Biochemist: The target is an Fe-containing alcohol dehydrogenase-like C-terminal domain-containing protein from Thermodesulfobacteriota.

Target sequence: MIEHSLSALYDIAHGAGLSIVIPGWMAYKAEQQPAKFAQFAERVFGCNEGDEQERAQAGIAALKGWFAKIDSPVTLEAGGIPAGDIPAIAENATMLAQKWGLTEYSNDVIASILKRCC

Starting minibinder: PSERQELLEDLVDFYKEYKDIFSKEGRDIFVKIAIKLIFNEDISDEEWKKLFKEMKEAFKNGDYEEIEKRLV

Co-folded model of the target and the binder:
């Protein structure tokens, strides 16, 4: 479920800000498994056009638009985090994920998520 | 637009109206609570509407701790 995965992500992304990391994480996951994110897009934002991938991406864009309207940053740069810091952030988050047994969040996965937060 | 989208846009209007009294901490809690509601798969549109109304009332009154506890 999306909610369960977000709980794990919240622990990993604590220092980076939820409005930055959630859209990047969703983009990463939706590229592989769009069905749940298409369902989210339809249910929450009424994104009913296109295939599953198109609906998923429309929902992520709508979510980012919503965060922006309440002055919450939606990119690493907007949050004051240079993209050059991604390797260090990924290394620290990987160590935390290992400590909590979240083995699906390897360094490569976390770095890929963070690249989508740009 | 979906019924949920309309409720989310109503939250934007609320934020803009009360923006000057939101602390950074209060805004961060507002975002956290909104995320928990947005991704809750098990609640009806009617329950969504109710919870969003309660969220707005709690933030007007500065009751961050109580509303955050209810959404855990």
């Amino acid at each position: 479920m999306i909610e369960h995965s977000l709980s794990a992500l919240y622990d990993i992304a604590h220092g980076a800000g939820l409005s930055i990391v959630i859209p990047g994480w969703m983009a990463y996951k939706a590229e592989q498994q769009p069905a749940k994110f298409a369902q989210f897009a339809e249910r929450v934002f009424g994104c009913n056009e296109g295939d599953e991938q198109e609906r998923a991406q429309a929902g992520i864009a709508a979510l980012k638009g919503w965060f922006a309207k309440i002055d919450s940053p939606v990119t690493l740069e907007a949050g004051g985090i240079p993209a050059g810091d991604i390797p260090a952030i990924a290394e620290n988050a990987t160590m935390l994920a290992q400590k909590w047994g979240l083995t699906e969040y390897s360094n490569d996965v976390i770095a890929s998520i963070l690249k989508r937060c740009c | 637009p979906s019924e949920r989208q309309e409720l989310l846009e109503d939250l934007v209007d609320f934020y803009k109206e009360y923006k000057d009294i939101f602390s950074k901490e209060g805004r961060d809690i507002f975002v956290k609570i909104a995320i928990k509601l947005i991704f809750n798969e098990d609640i009806s549109d009617e329950e969504w509407k109710k919870l969003f109304k309660e969220m707005k009332e709690a933030f007007k009154n500065g009751d961050y701790e109580e509303i955050e506890k209810r959404l855990v």

Structural biologist: All structures and binding outcomes here are computational estimates, and none has been measured.

Biochemist: What does K32→M + E41→Q do to the starting binder?

Structural biologist: Predicted affinity falls. In the second helix, binder K32 only grazes target Y10, while methionine rests against H14. In the following loop, glutamine keeps E41's backbone hydrogen bond to target R43 and adds another, but gives up the negative charge. Binder K19 also loses its salt bridge to target D71. Neither substitution can be blamed alone.

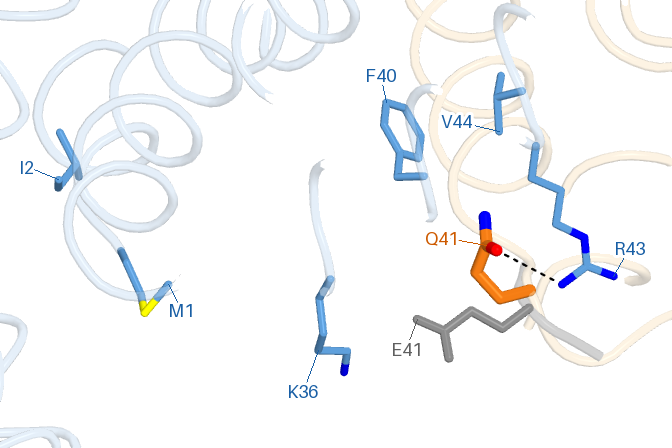
E41→Q near target K36, F40, R43 and V44, with the old side chain gray, the new one orange and target residues blue. The close-ups each come from a single predicted structure, whose polar contacts are dashed; the text follows the consensus of the predictions, so the two can differ.

Biochemist: What about E9→Q, in the first helix?

Structural biologist: It is expected to be a weaker binder. Binder E9 lies against target K69 and forms a salt bridge with it, whereas glutamine hardly reaches it. The two are similar in size, so the charge probably matters.

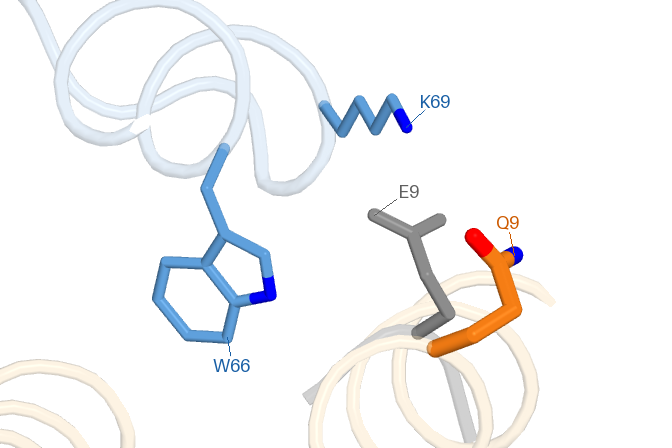
E9→Q beside target W66 and K69.

Biochemist: And K32→R?

Structural biologist: Predicted binding is weaker. Arginine settles against target G15, and binder D28 and V31 gain contacts nearby. However, binder K19 loses its salt bridge and F39 loses target I2, so the new contacts may come at the expense of better ones.

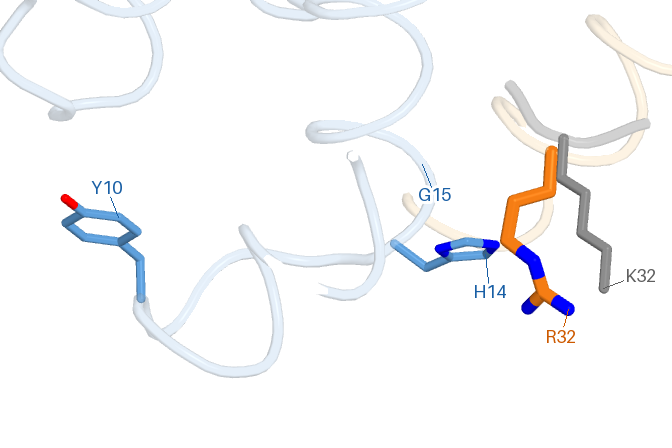
K32→R with target Y10, H14 and G15.

Biochemist: How does V12→E + E41→G fare?

Structural biologist: This mutant is predicted to bind worse. Binder V12, in the first helix, sits against target W66 and K69; glutamate keeps only K69. Glycine at 41 lets go of target R43, and the salt bridges from binder E9 and K19 disappear. An acid may suit the tryptophan surface poorly, though the glycine could also be responsible.

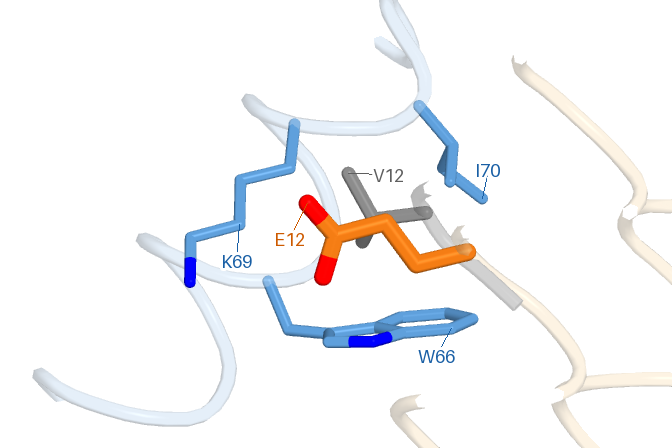
V12→E beside target W66, K69 and I70.

Biochemist: What happens with K32→Y + E41→Y?

Structural biologist: Predicted affinity is about level. Binder Y32 meets target L18, and Y41 spreads over target Q39, F40, R43 and V44 in place of the backbone hydrogen bond. Binder S2 and R4 lose their contacts with target V44, so gains and losses may cancel. The starting design remains the current lead.

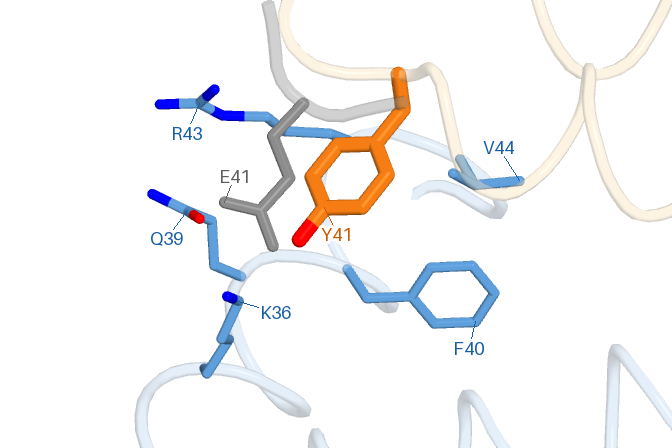
E41→Y with target Q39, F40, R43 and V44, the old binder laid onto the new pose.

Biochemist: And N40→Y + E41→G, both in that loop?

Structural biologist: Predicted affinity drops. Binder N40 brushes target E3 and R43, and tyrosine finds no lasting partner. Glycine keeps the backbone bond to R43 this time, but the binder's K19 salt bridge is lost. A looser loop or the missing charge could contribute.

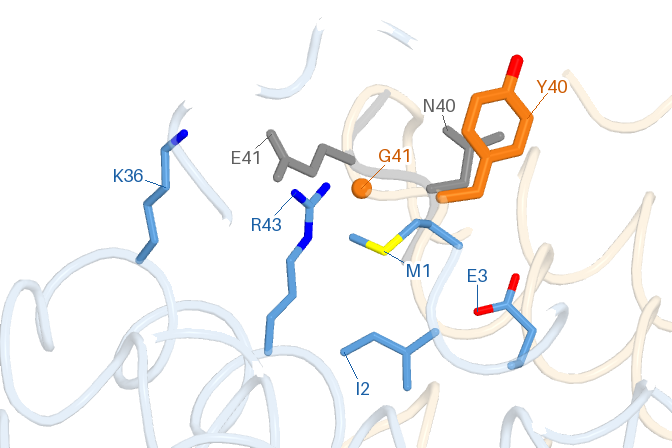
N40→Y + E41→G near target I2, E3, K36 and R43.

Biochemist: What does E41→R do by itself?

Structural biologist: Predicted binding is far weaker. The mutant has no reliable docked position, so its contacts can't be read. Binder E41 lies near target K36 and R43, and a positive charge there plausibly brings repulsion.

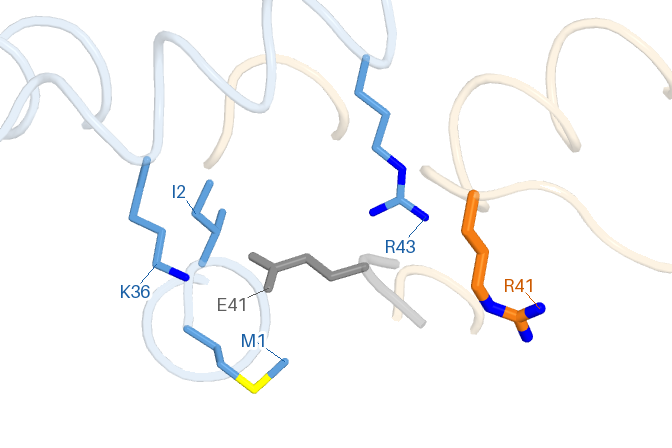
E41→R laid onto the earlier design's pose, near target K36 and R43.

Biochemist: How about D20→S + E41→V?

Structural biologist: It is expected to be a much weaker binder, again with no trustworthy placement. Binder D20, in the first helix, has no persistent target contact, while E41 bonds to target R43. That makes valine the likelier cause, but the pair doesn't isolate it.

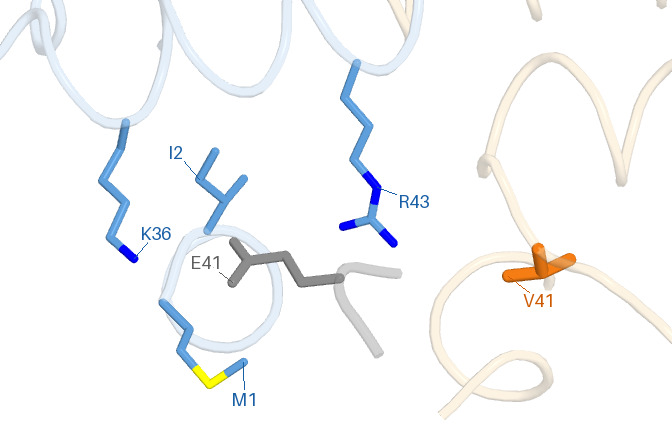
E41→V laid onto the earlier design's pose, near target I2, K36 and R43.

Biochemist: What comes of S2→N + Q5→L, near the N-terminus?

Structural biologist: Predicted binding is essentially unchanged, so neither is kept. Binder S2 hydrogen-bonds to the backbone of target V44; asparagine reaches the backbones of E42 and R43 instead. Leucine at 5 preserves both of glutamine's contacts, lying against target F45 and bonding backbone to backbone with V44, a bond that needs no polar side chain.

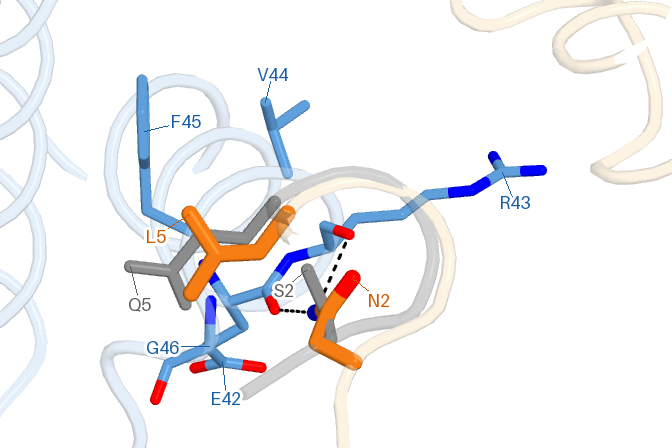
S2→N + Q5→L along target E42 through G46.

Biochemist: And V12→A?

Structural biologist: Predicted affinity rises, and this becomes the current lead. Alanine still touches target W66 and K69. Binder I38 gains target L63 and W66, and S2 adds a bond to the target R43 backbone, although Y15 loses its bond to the I70 backbone. A smaller side chain that favors helices may let the binder seat more comfortably around W66.

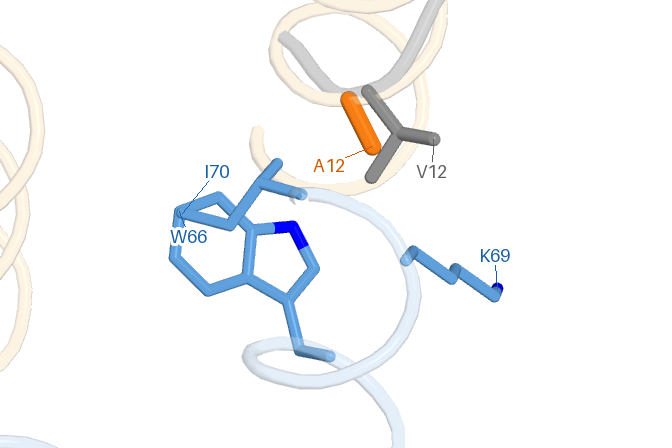
V12→A beside target W66, K69 and I70.

Biochemist: On that background, what does Y15→P + F30→L do?

Structural biologist: The mutant is predicted to bind much worse. Binder Y15 covers target I70 and D71 and hydrogen-bonds to D71; proline keeps only I70. Leucine at 30, in the second helix, touches I70 as phenylalanine does. Binder S2, R4 and Q5 also lose contacts with target V44. Proline may distort the first helix, though the leucine's share is unknown.

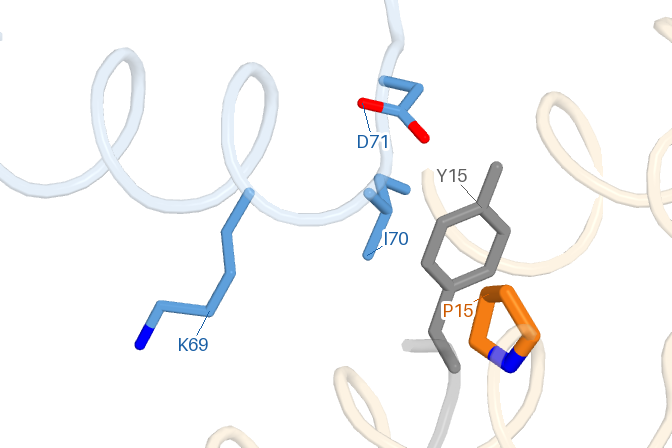
Y15→P with target K69, I70 and D71.

Biochemist: What about S2→N alone?

Structural biologist: Predicted affinity holds roughly steady, and the current lead stays. Serine bonds to the backbones of target R43 and V44, while asparagine bonds to those of E42 and R43 and rests on G46. It looks like an even trade.

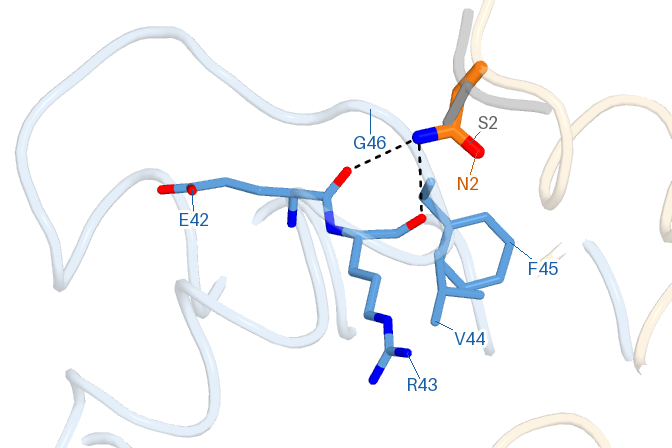
S2→N along target E42 through G46.

Biochemist: And P1→S + S2→N?

Structural biologist: This is expected to be a stronger binder, and both substitutions join A12 in the current lead. Binder N2 makes the same contacts as in the previous mutant, and neither proline nor serine at 1 holds onto the target. Since asparagine alone changes little, serine appears to contribute, alone or together with it. The contacts don't explain how.

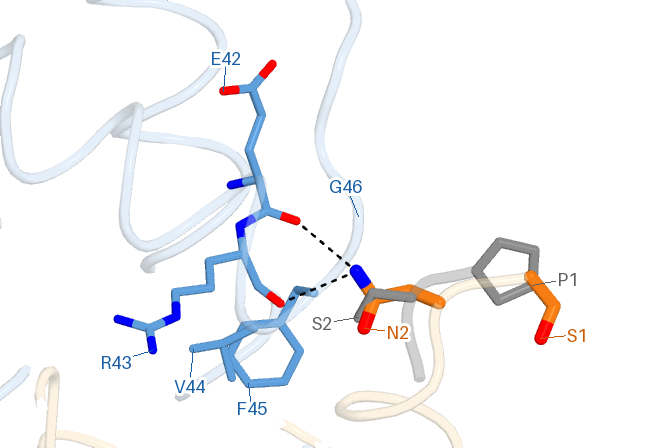
P1→S + S2→N beside target E42 through G46.

Biochemist: How does E41→V + D42→E turn out?

Structural biologist: Predicted affinity falls sharply, and no dependable complex emerges. In the current lead, binder E41 bonds to target R43, and D42 sits near the like-charged target E3, a pairing glutamate wouldn't relieve. Both mutants containing V41 fare badly, suggesting that this loop dislikes the branched side chain, though valine never appears alone.

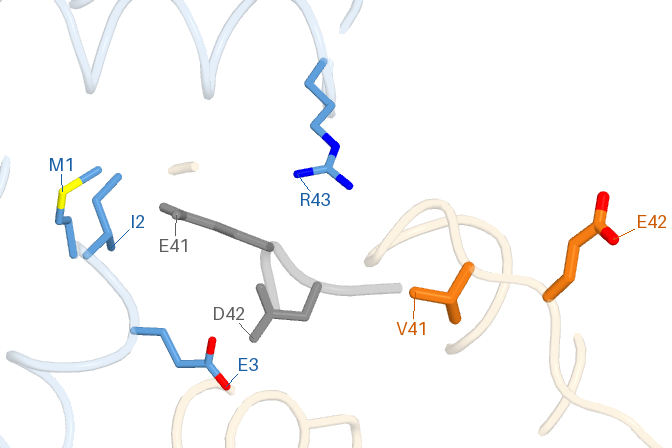
E41→V + D42→E laid onto the earlier design's pose, near target E3 and R43.

Biochemist: What about L8→W + I38→W, one in each helix?

Structural biologist: Predicted binding is much weaker. Binder L8 lies on target F45 and W66, and tryptophan adds V44. Binder I38 touches target F40 and W66, and tryptophan adds V44, F45, L63 and F67. Yet binder Y15 loses target D71, and N2 loses its bond to R43. The two large rings may overfill this hydrophobic patch and displace the polar contacts around it.

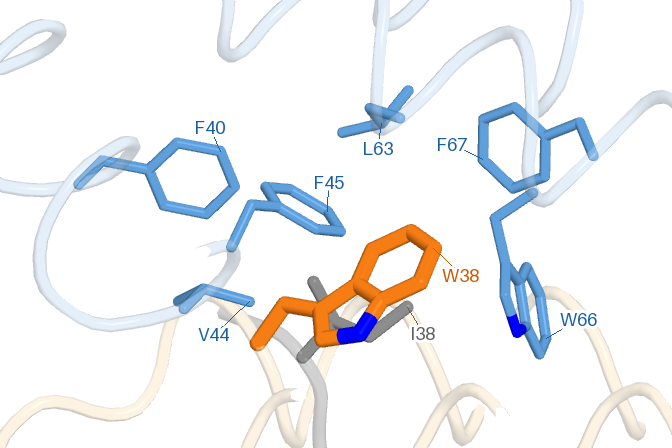
I38→W among target F40, V44, F45, L63, W66 and F67.

Biochemist: And R27→K + K36→Y, in the second helix?

Structural biologist: It is predicted to bind worse. Binder R27 hydrogen-bonds to target S72 and the backbones of I70 and D71. Lysine keeps the backbone bonds but misses S72, perhaps because it lacks arginine's broad set of donors. Neither residue at binder position 36 has a stable target contact, though an indirect effect remains possible.

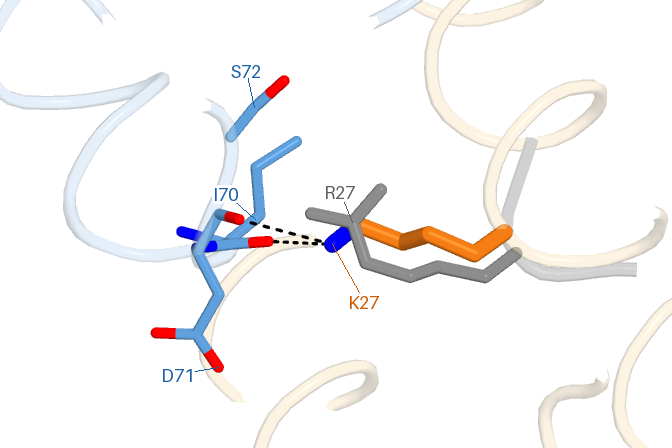
R27→K with target I70, D71 and S72.

Biochemist: Which design comes out best overall?

Structural biologist: The one carrying P1→S + S2→N + V12→A. It has a confidently modelled interface and is predicted to bind far better than the start.

Final sequence: SNERQELLEDLADFYKEYKDIFSKEGRDIFVKIAIKLIFNEDISDEEWKKLFKEMKEAFKNGDYEEIEKRLV

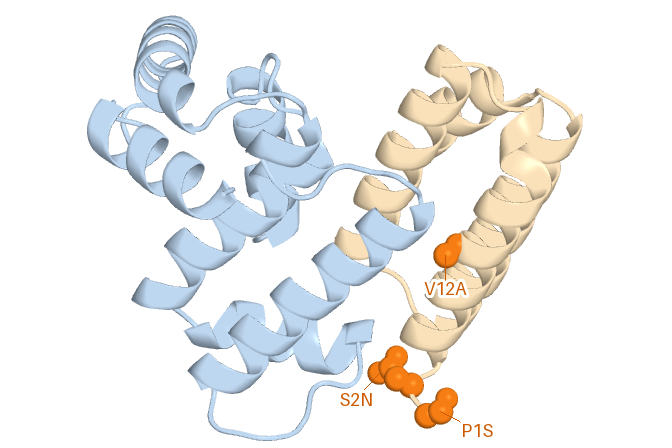
The final complex, with the target pale blue, the binder pale orange and side chains that differ from the start as orange spheres.

Biochemist: So what does this target want from a binder?

Structural biologist: The predictions favor a hydrophobic center that fits without crowding. Binder L8, L11, A12, A34 and I38 surround target W66, with alanine preferred over valine at 12. Binder F30 covers target I70, I35 meets L18, I22 and F67, and F39 lies on I2, L6, I22, M26 and F40, though several of these binder positions are never varied.

Around that center, they favor an acid at binder position 9 for target K69, tyrosine at 15 and lysine at 19 for D71, and arginine at 27 for the I70 to S72 stretch. Serine and asparagine work together at positions 1 and 2, with N2 bonding to the target backbone. Glutamate remains the safest choice at 41, beside target R43, although tyrosine is tolerated alongside Y32.

They disfavor arginine at binder positions 32 and 41 and glutamine at 9. On the evidence of paired substitutions, they also argue against valine or glycine at 41, glutamate at 12, proline at 15, and tryptophans at both 8 and 38. Extra contacts alone don't bring stronger predicted binding, especially when existing salt bridges and hydrogen bonds are lost.